The target is the HTH araC/xylS-type domain-containing protein from Tenacibaculum; the sequence used here may be one domain of it.

Target sequence: MTIKKSKIHSLLKAKNNSRLLESYTHVLWSEFIGDFKNSLKAQSITVQFSELIDQNIEHNYCAGTYAEMMEIPLKKLIQEIKQTENKTPCKFITEKVIEKAKDKLLNTKDTSQMIAYQLGFDDPYYFIKYFKKQTKLTPTQFRTQNSAT

Starting binder, a 93-residue minibinder: SDDDREKLIVQLRNNIATVTNAAKKVFKVVKKLLRQLKAVNDEIVAAMGKKKKRKKLKKKKKKIQAKIAAGEAEIDELDRIWQSFYRRLMRAL

Here is the predicted structure of the unmutated complex.
């Protein structure tokens, strides 16, 4: 600690102190610009879409319904998610549903049928195929392989 | 001369501070607009099935988005100006 303060005072006395101090100014400016650009990304269509899915996961809505909620054309939602996530809105929704299903499988004792209904599937057999298509495991297999007893 | 160089250094530092303060003001305005945009988006979702209200909210959303885009363009221009002054300052030092 004391050695660092003494070294800083020595650097401030050198003619190069002005260049070092102005270099820190440039770093601060770069951080300011970065913060500004990041704030714009936080309010994107992608963030709004993600939040709506999380809030409505139990309804199993399709991408068209979310686009309607957001008052944007579905084509614009498709374009934006492709640009930001390199995937379709359908795949983006699927990933969120599977993530939620995995959470329920690991953190509850609910059956695959109960989880299917909780996630808005009318047909538990369809949910089981859907889960297996995305994860390569049935819900029961996923729980068995990823649960510690 | 050394005197002219020192005067230029002081002027460039003042110019950088002025641009920095202008950019901070723009960012404050954009932060307010981003909060308003979020509020309008929430209102649009809550007004599901209310055609006239959603149409009004969509117009409001577009106006806010245009103002945010203008703020981004202003920050980009201030960044270009800031970088120009900074390069000249480093050469004078």

Every structure described here is modelled, and every effect on binding is a computer model's judgement of the interface, not a laboratory measurement.

Is the Lys58 to Arg variant worth pursuing for binding? Yes, it is predicted to bind better, and it becomes the working design. Position 58 is on the binder's second helix, where the lysine makes only slight contact with the target's Glu71. The arginine forms a salt bridge with that glutamate. Both side chains are positively charged, but arginine's larger charged group probably engages the acid more readily. The gain has a price nearby: the binder's Arg54 gives up its own salt bridge with Glu71, and Ile44 loses its contact there.

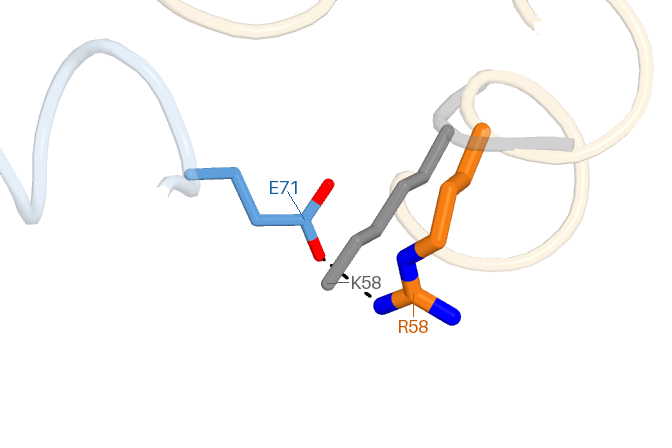
Close-up of Lys58 to Arg beside the target's Glu71, with the old side chain in gray, the new one in orange and the target in blue. Only one of the repeated predictions is pictured each time, with dashes for its possible hydrogen bonds; some don't hold up in repeat predictions, and the text doesn't count them.

How does changing Asp79 to Glu affect affinity for the target? It probably leaves it unchanged, so the working design stays as it is. Asp79 lies on the second helix, hydrogen-bonded to the target's Trp29 and touching Ile33. Glutamate keeps both contacts. It carries the same charge on a slightly longer side chain, which likely explains why so little changes. The binder's Thr20, on the first helix, does lose its contact with Trp29, with no predicted cost overall.

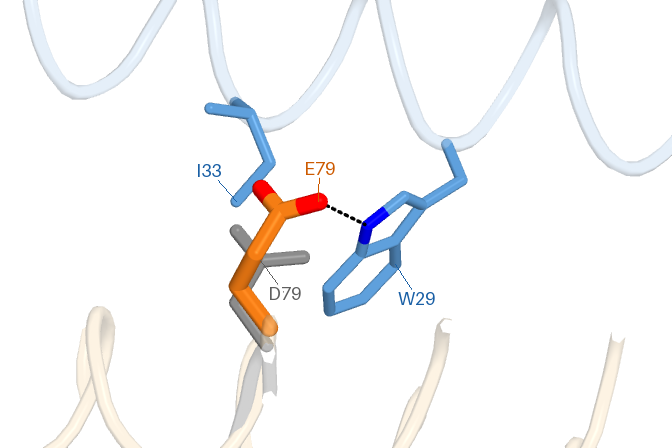
Close-up of Asp79 to Glu, with the target's Trp29 and Ile33.

After Lys61 to Arg, Glu72 to Ala and Ile75 to Met together, does the binder bind the target more or less avidly? Apparently neither; predicted binding looks unchanged, and the three changes are not kept. All lie on the second helix. Lys61 has no lasting contact with the target, whereas Arg61 hydrogen-bonds to the backbone of Met70 and Glu71. Met75 keeps Ile75's contact with Phe36 and adds Phe32 and Ile33. Against that, Ala72 loses Glu72's salt bridge with Lys37 and its contact with Leu40, touching only Phe36, and the binder's Asp76 also lets go of Lys37. Gains and losses may offset each other, but this step cannot separate them.

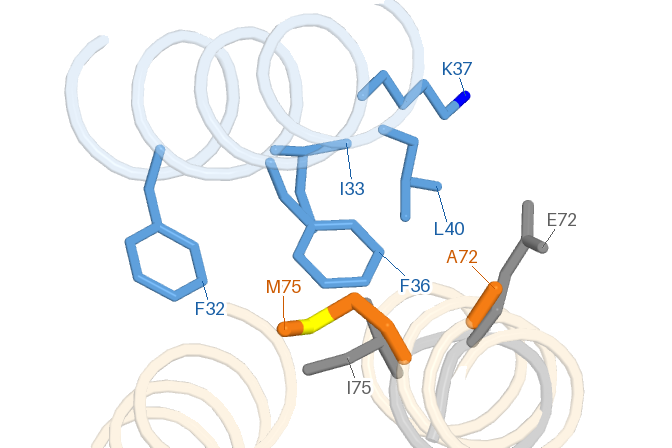
Close-up of Ile75 to Met and Glu72 to Ala, with the target's Phe32, Ile33, Phe36, Lys37 and Leu40.

Is the variant with Phe27 to Lys, Arg54 to His and Ile75 to His worth pursuing for binding? No, it is predicted to bind worse, and the working design stands. On the first helix, Phe27 touches Phe32, Asp35, Phe36 and Ser39 of the target; Lys27 keeps only the two phenylalanines. On the second helix, Arg54 contacts Glu71 and hydrogen-bonds to the backbone of Glu68 and Met69, all of which His54 loses. His75 actually reaches more of the target than Ile75 did, adding Phe32 and Ile33 to Phe36. The lost contacts at 27 and 54 plausibly matter, though the blame cannot be divided among the three changes.

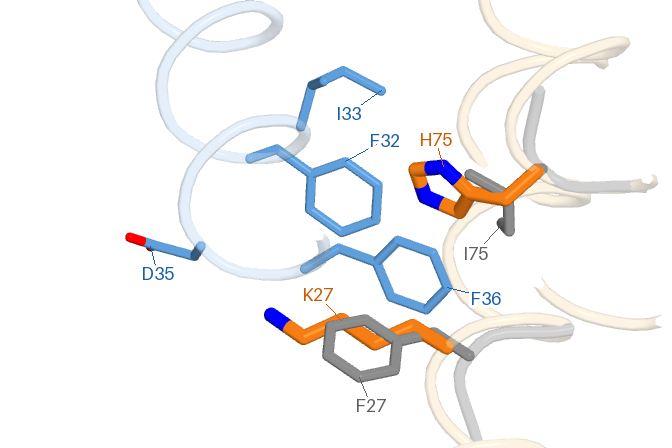
Close-up of Phe27 to Lys and Ile75 to His, the old binder laid onto the new pose, with the target's Phe32, Ile33, Asp35 and Phe36.

How does changing Asp79 to Ile affect affinity for the target? It probably leaves it unchanged, and the aspartate stays. Isoleucine cannot replace the side-chain hydrogen bond to the target's Trp29, but it rests against both Trp29 and Ile33. Greasy contact may make up for the lost polar one, since both neighbors offer hydrophobic surface. Elsewhere the binder's Arg13 gains a hydrogen bond to Ser18, while Gln83 loses one to His26 and Met90 loses a contact with Arg19.

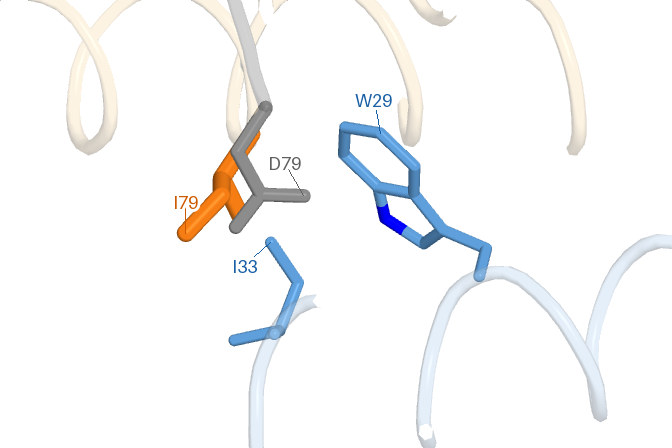
Close-up of Asp79 to Ile, with the target's Trp29 and Ile33.

After Ile75 to Met alone, does the binder bind the target more or less avidly? Apparently neither; the prediction is unchanged, and isoleucine remains in the working design. Ile75 touches only Phe36, while the longer, flexible methionine also reaches Phe32 and Ile33. It suits this greasy patch of the target, yet the extra contacts bring no clear predicted gain by themselves.

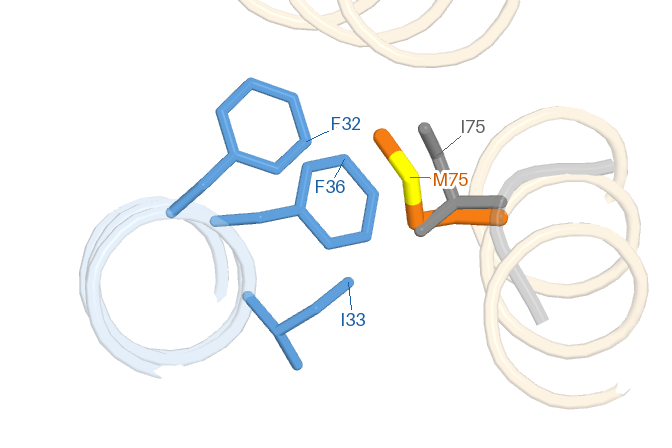
Close-up of Ile75 to Met, with the target's Phe32, Ile33 and Phe36.

Is the variant with Asp76 to Ala, Leu78 to Ile and Asp79 to Arg worth pursuing for binding? No, it is predicted to bind far worse, and it is set aside. In the working design, these second-helix residues give a salt bridge from Asp76 to the target's Lys37, a slight touch from Leu78 on Trp29, and Asp79's contacts with Trp29 and Ile33. With all three changed, the model no longer places the binder reliably, so the new contacts cannot be read. Removing two negative charges and adding a positive one near Lys37 may be part of the trouble, but no single change can be held responsible.

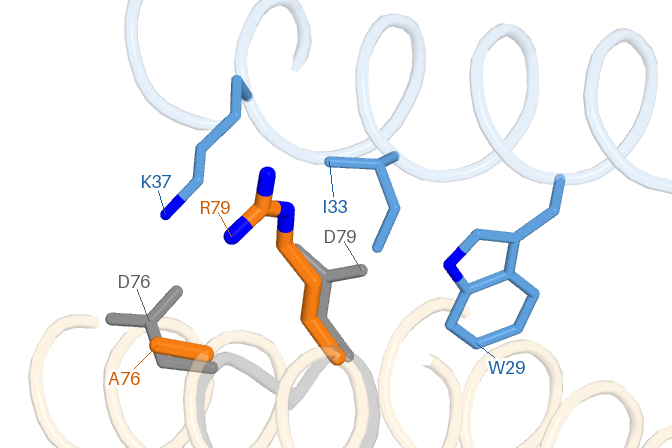
Close-up of Asp79 to Arg and Asp76 to Ala, the variant laid onto the earlier design's pose, with the target's Trp29, Ile33 and Lys37.

How does combining Leu34 to Tyr, Arg54 to Tyr and Leu89 to Pro affect affinity for the target? It probably leaves it unchanged, so none of the three is kept. The binder shifts on the target. On the first helix, Tyr34 holds on to Leu40 and Gln43, swaps Ser39 for Ser44 and adds Val47. On the second, Tyr54 loses all of Arg54's contacts, and Pro89 loses Leu89's contact with Glu22. The shift brings the binder's Ile9, Ile16 and Val19 against Leu21, Thr25 and Trp29, while Arg13 loses its salt bridge with Glu22, and Thr20 and Phe27 each lose a contact. New greasy contacts may compensate for the losses, but so much moves that no position can be judged alone.

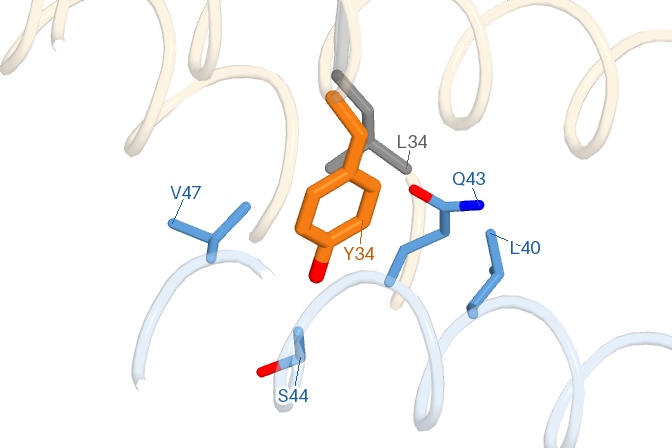
Close-up of Leu34 to Tyr, the old binder laid onto the new pose, with the target's Leu40, Gln43, Ser44 and Val47.

After Tyr86 to Leu, does the binder bind the target more or less avidly? Apparently neither; predicted binding holds level, and the tyrosine stays. Tyr86, on the second helix, touches Glu22 and His26 and hydrogen-bonds to Glu22's backbone. Leucine has no polar group to make that bond and keeps only the contact with His26. The lost contacts with Glu22 therefore seem to contribute little to the prediction.

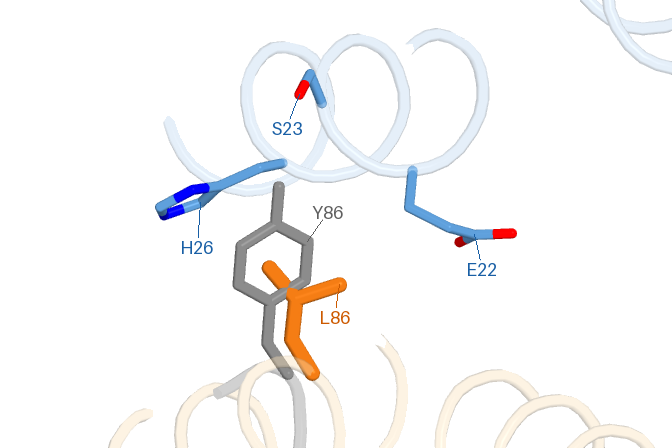
Close-up of Tyr86 to Leu, with the target's Glu22, Ser23 and His26.

Is the Thr20 to Leu variant worth pursuing for binding? Not for binding; the prediction is unchanged, and threonine remains. This first-helix position meets the target's Trp29 before and after the change. Leucine is larger and greasier, but it touches no additional target residue, and the binder's Lys24 loses its contact with Phe32.

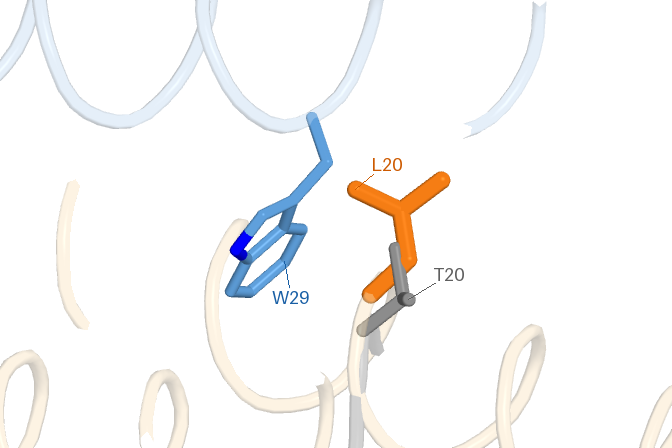
Close-up of Thr20 to Leu, with the target's Trp29.

How does changing Asp79 to Asn affect affinity for the target? It probably leaves it unchanged, and the working design keeps its aspartate. Asparagine is similar in size but uncharged. It still hydrogen-bonds to Trp29 and touches Ile33, now resting against Trp29 as well. A negative charge therefore does not appear essential here.

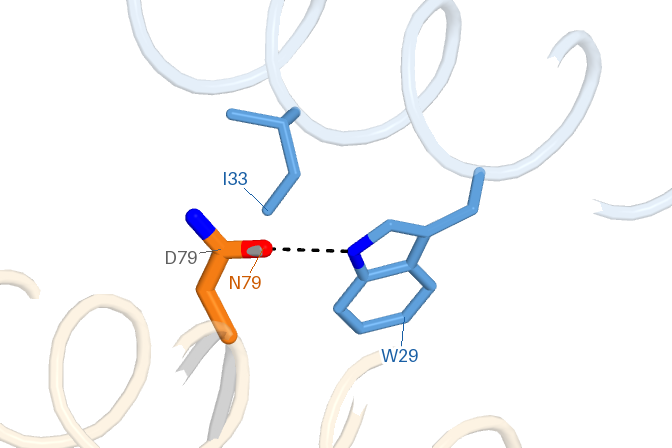
Close-up of Asp79 to Asn, with the target's Trp29 and Ile33.

After Thr20 to Gln, does the binder bind the target more or less avidly? Apparently neither; the prediction stays level, and Thr20 is retained. The longer, polar glutamine still leans on Trp29, as both threonine and leucine do. The binder's Gln83 loses its hydrogen bond to His26. Position 20 seems tolerant of side chains that preserve the contact with the tryptophan.

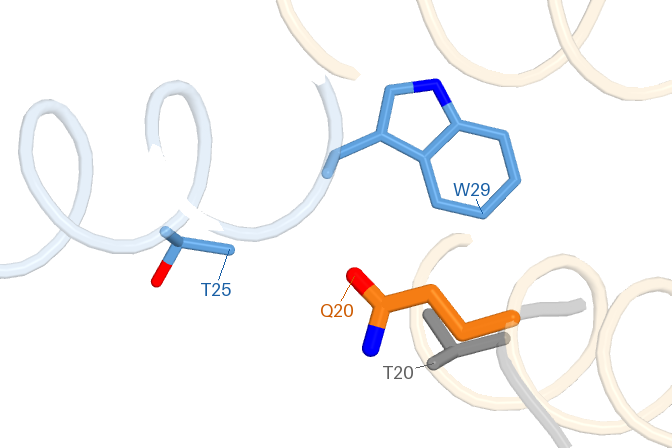
Close-up of Thr20 to Gln, with the target's Thr25 and Trp29.

Is the Val45 to Ala variant worth pursuing for binding? No, it is predicted to bind worse, so valine stays. Near the end of the first helix, Val45 touches the target's Leu52. The smaller alanine loses that contact and meets Met69 instead. Around it, Ile44 and Arg54 regain contacts with Glu71, and Asn41 gains a hydrogen bond to Gln48, but Arg54 loses its hydrogen bond to Met69's backbone. The likeliest reason for the decline is the loss of greasy bulk beside Leu52.

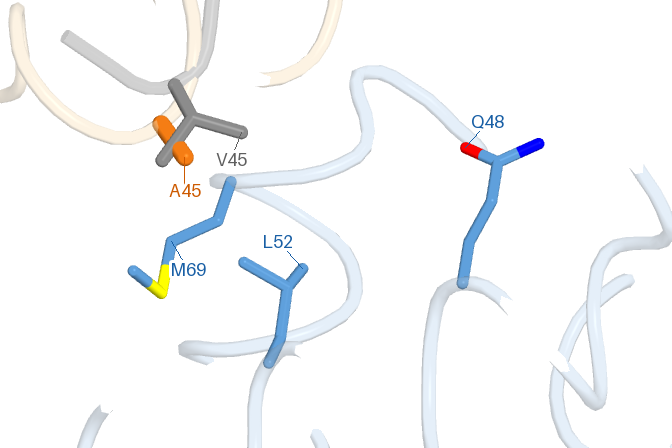
Close-up of Val45 to Ala, with the target's Gln48, Leu52 and Met69.

How does changing Asp79 to Gln affect affinity for the target? It probably leaves it unchanged, and Asp79 remains. Glutamine, longer and uncharged, keeps the hydrogen bond to Trp29 and the contact with Ile33, and also rests against Trp29. As with asparagine, a neutral polar side chain appears to serve as well as the acid.

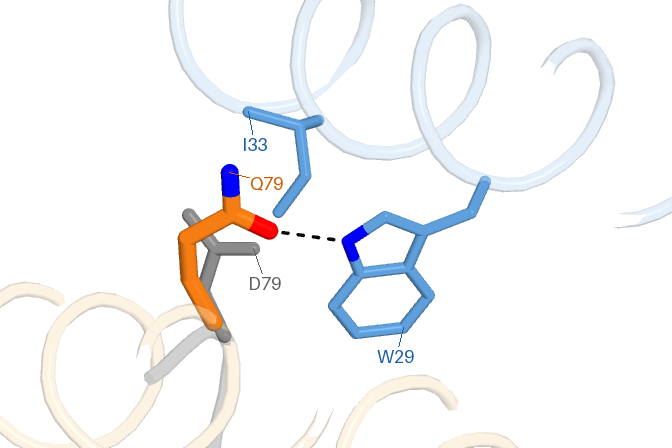
Close-up of Asp79 to Gln, with the target's Trp29 and Ile33.

After Lys61 to Arg, Ile75 to Met and Ile81 to Gln together, does the binder bind the target more or less avidly? More avidly, it seems: predicted binding improves, and all three changes enter the working design. Arg61 hydrogen-bonds to the backbone of Met70 and Glu71, where Lys61 had no lasting contact. Met75 again reaches Phe32 and Ile33 as well as Phe36. Position 81, also on the second helix, does not touch the target with either side chain. Arg54 regains its salt bridge with Glu71, while Tyr86 loses its hydrogen bond to Glu22's backbone. The stronger grip around Glu71 may help, but since Ile75 to Met alone made no difference, the gain must depend on Arg61, Gln81 or the combination, and the step does not say which.

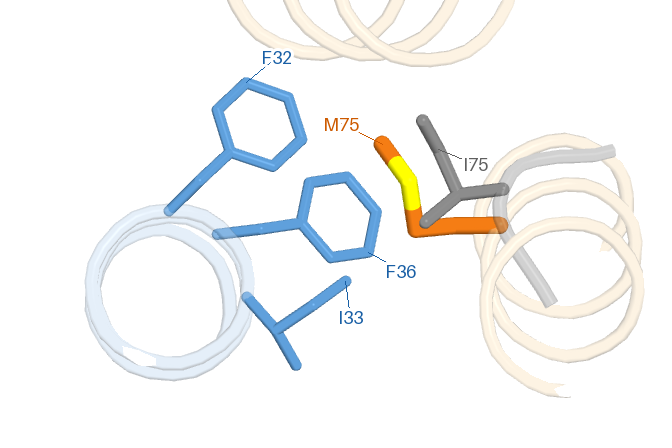
Close-up of Ile75 to Met, with the target's Phe32, Ile33 and Phe36.

Is the variant with Lys7 to Ala, Lys62 to Asp and Glu72 to Ala worth pursuing for binding? Not for binding; the prediction is unchanged, and the working design keeps all three original residues. Positions 7 and 62 have no lasting contact with the target before or after. Ala72 gives up Glu72's salt bridge with Lys37 and its contact with Leu40, touching Phe36 instead, and Asp76 loses its bridge to Lys37 too. These charge pairs may therefore add little to the prediction, although effects of the other two changes could be masking a loss.

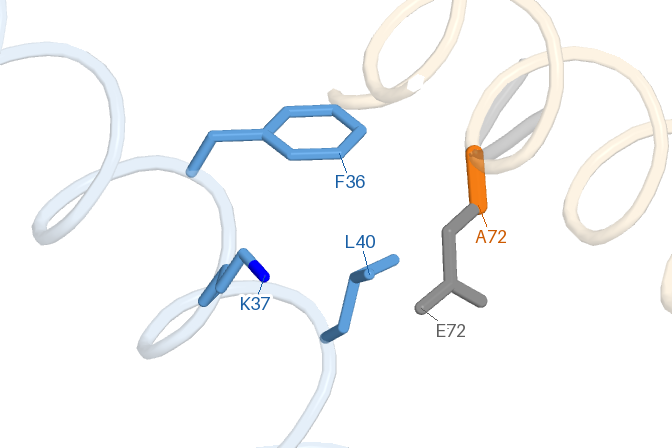
Close-up of Glu72 to Ala, with the target's Phe36, Lys37 and Leu40.

How does changing Phe27 to His affect affinity for the target? It probably leaves it unchanged, and the phenylalanine stays. His27 keeps the contacts with Phe32 and Phe36 but loses those with Asp35 and Ser39. Histidine is smaller and more polar, but still aromatic, which may suit the two phenylalanines well enough.

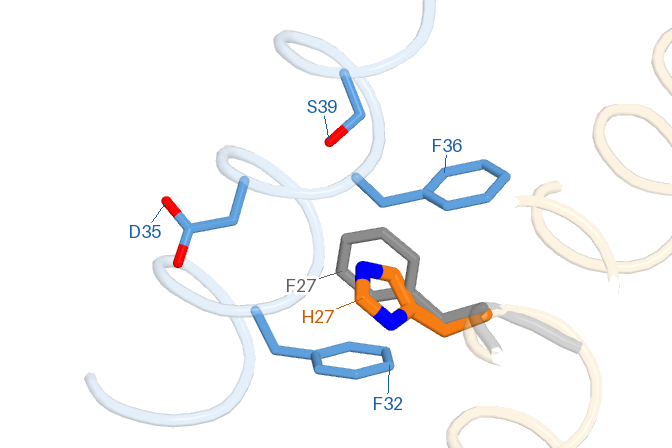
Close-up of Phe27 to His, with the target's Phe32, Asp35, Phe36 and Ser39.

The best design overall carries Lys58 to Arg, Lys61 to Arg, Ile75 to Met and Ile81 to Gln, and is predicted to bind far better than the starting binder.

Final binder: SDDDREKLIVQLRNNIATVTNAAKKVFKVVKKLLRQLKAVNDEIVAAMGKKKKRKKLRKKRKKIQAKIAAGEAEMDELDRQWQSFYRRLMRAL

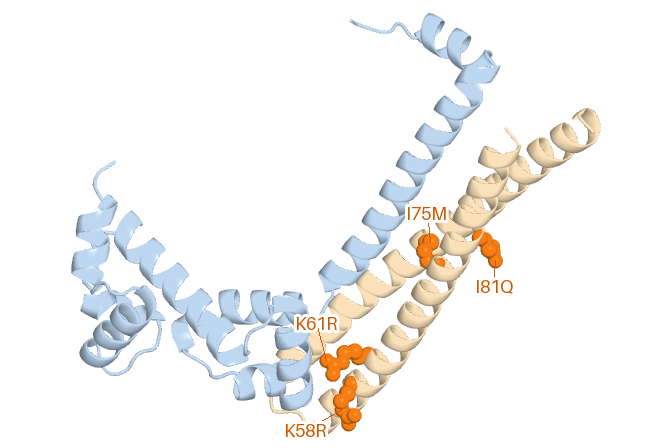
The whole final complex, target in pale blue and binder in pale orange, with the side chains that differ from the start shown as orange spheres.

What this target wants from a binder, as far as the predictions favor anything, is positive charge at one end and greasy contact along the helices. Around the target's Glu71, arginine at binder position 58 is the clearest single gain. Arginine at 61 adds hydrogen bonds to the nearby backbone, but its benefit is seen only in company. Arg54 also serves this region, though its replacements came only in mixed steps, one worse and one unchanged.

Along the first helix, position 45 favors valine's bulk over alanine beside Leu52. Position 27 faces Phe32 and Phe36 and accepts phenylalanine or histidine; lysine there appears only in a weaker combination. Position 75, facing the same phenylalanines, takes isoleucine or methionine equally well when changed alone. Position 20 needs only something that rests against Trp29, and leucine can stand in for tyrosine at 86.

Position 79 tolerates acidic, neutral polar and greasy side chains beside Trp29 and Ile33. Arginine there is best avoided, especially alongside the loss of Asp76, though that warning rests on one combined step. The salt bridges to Lys37 look less important than their charges suggest. The predictions favor strengthening the contacts around Glu71 and preserving the greasy ones, rather than counting every extra contact as a gain.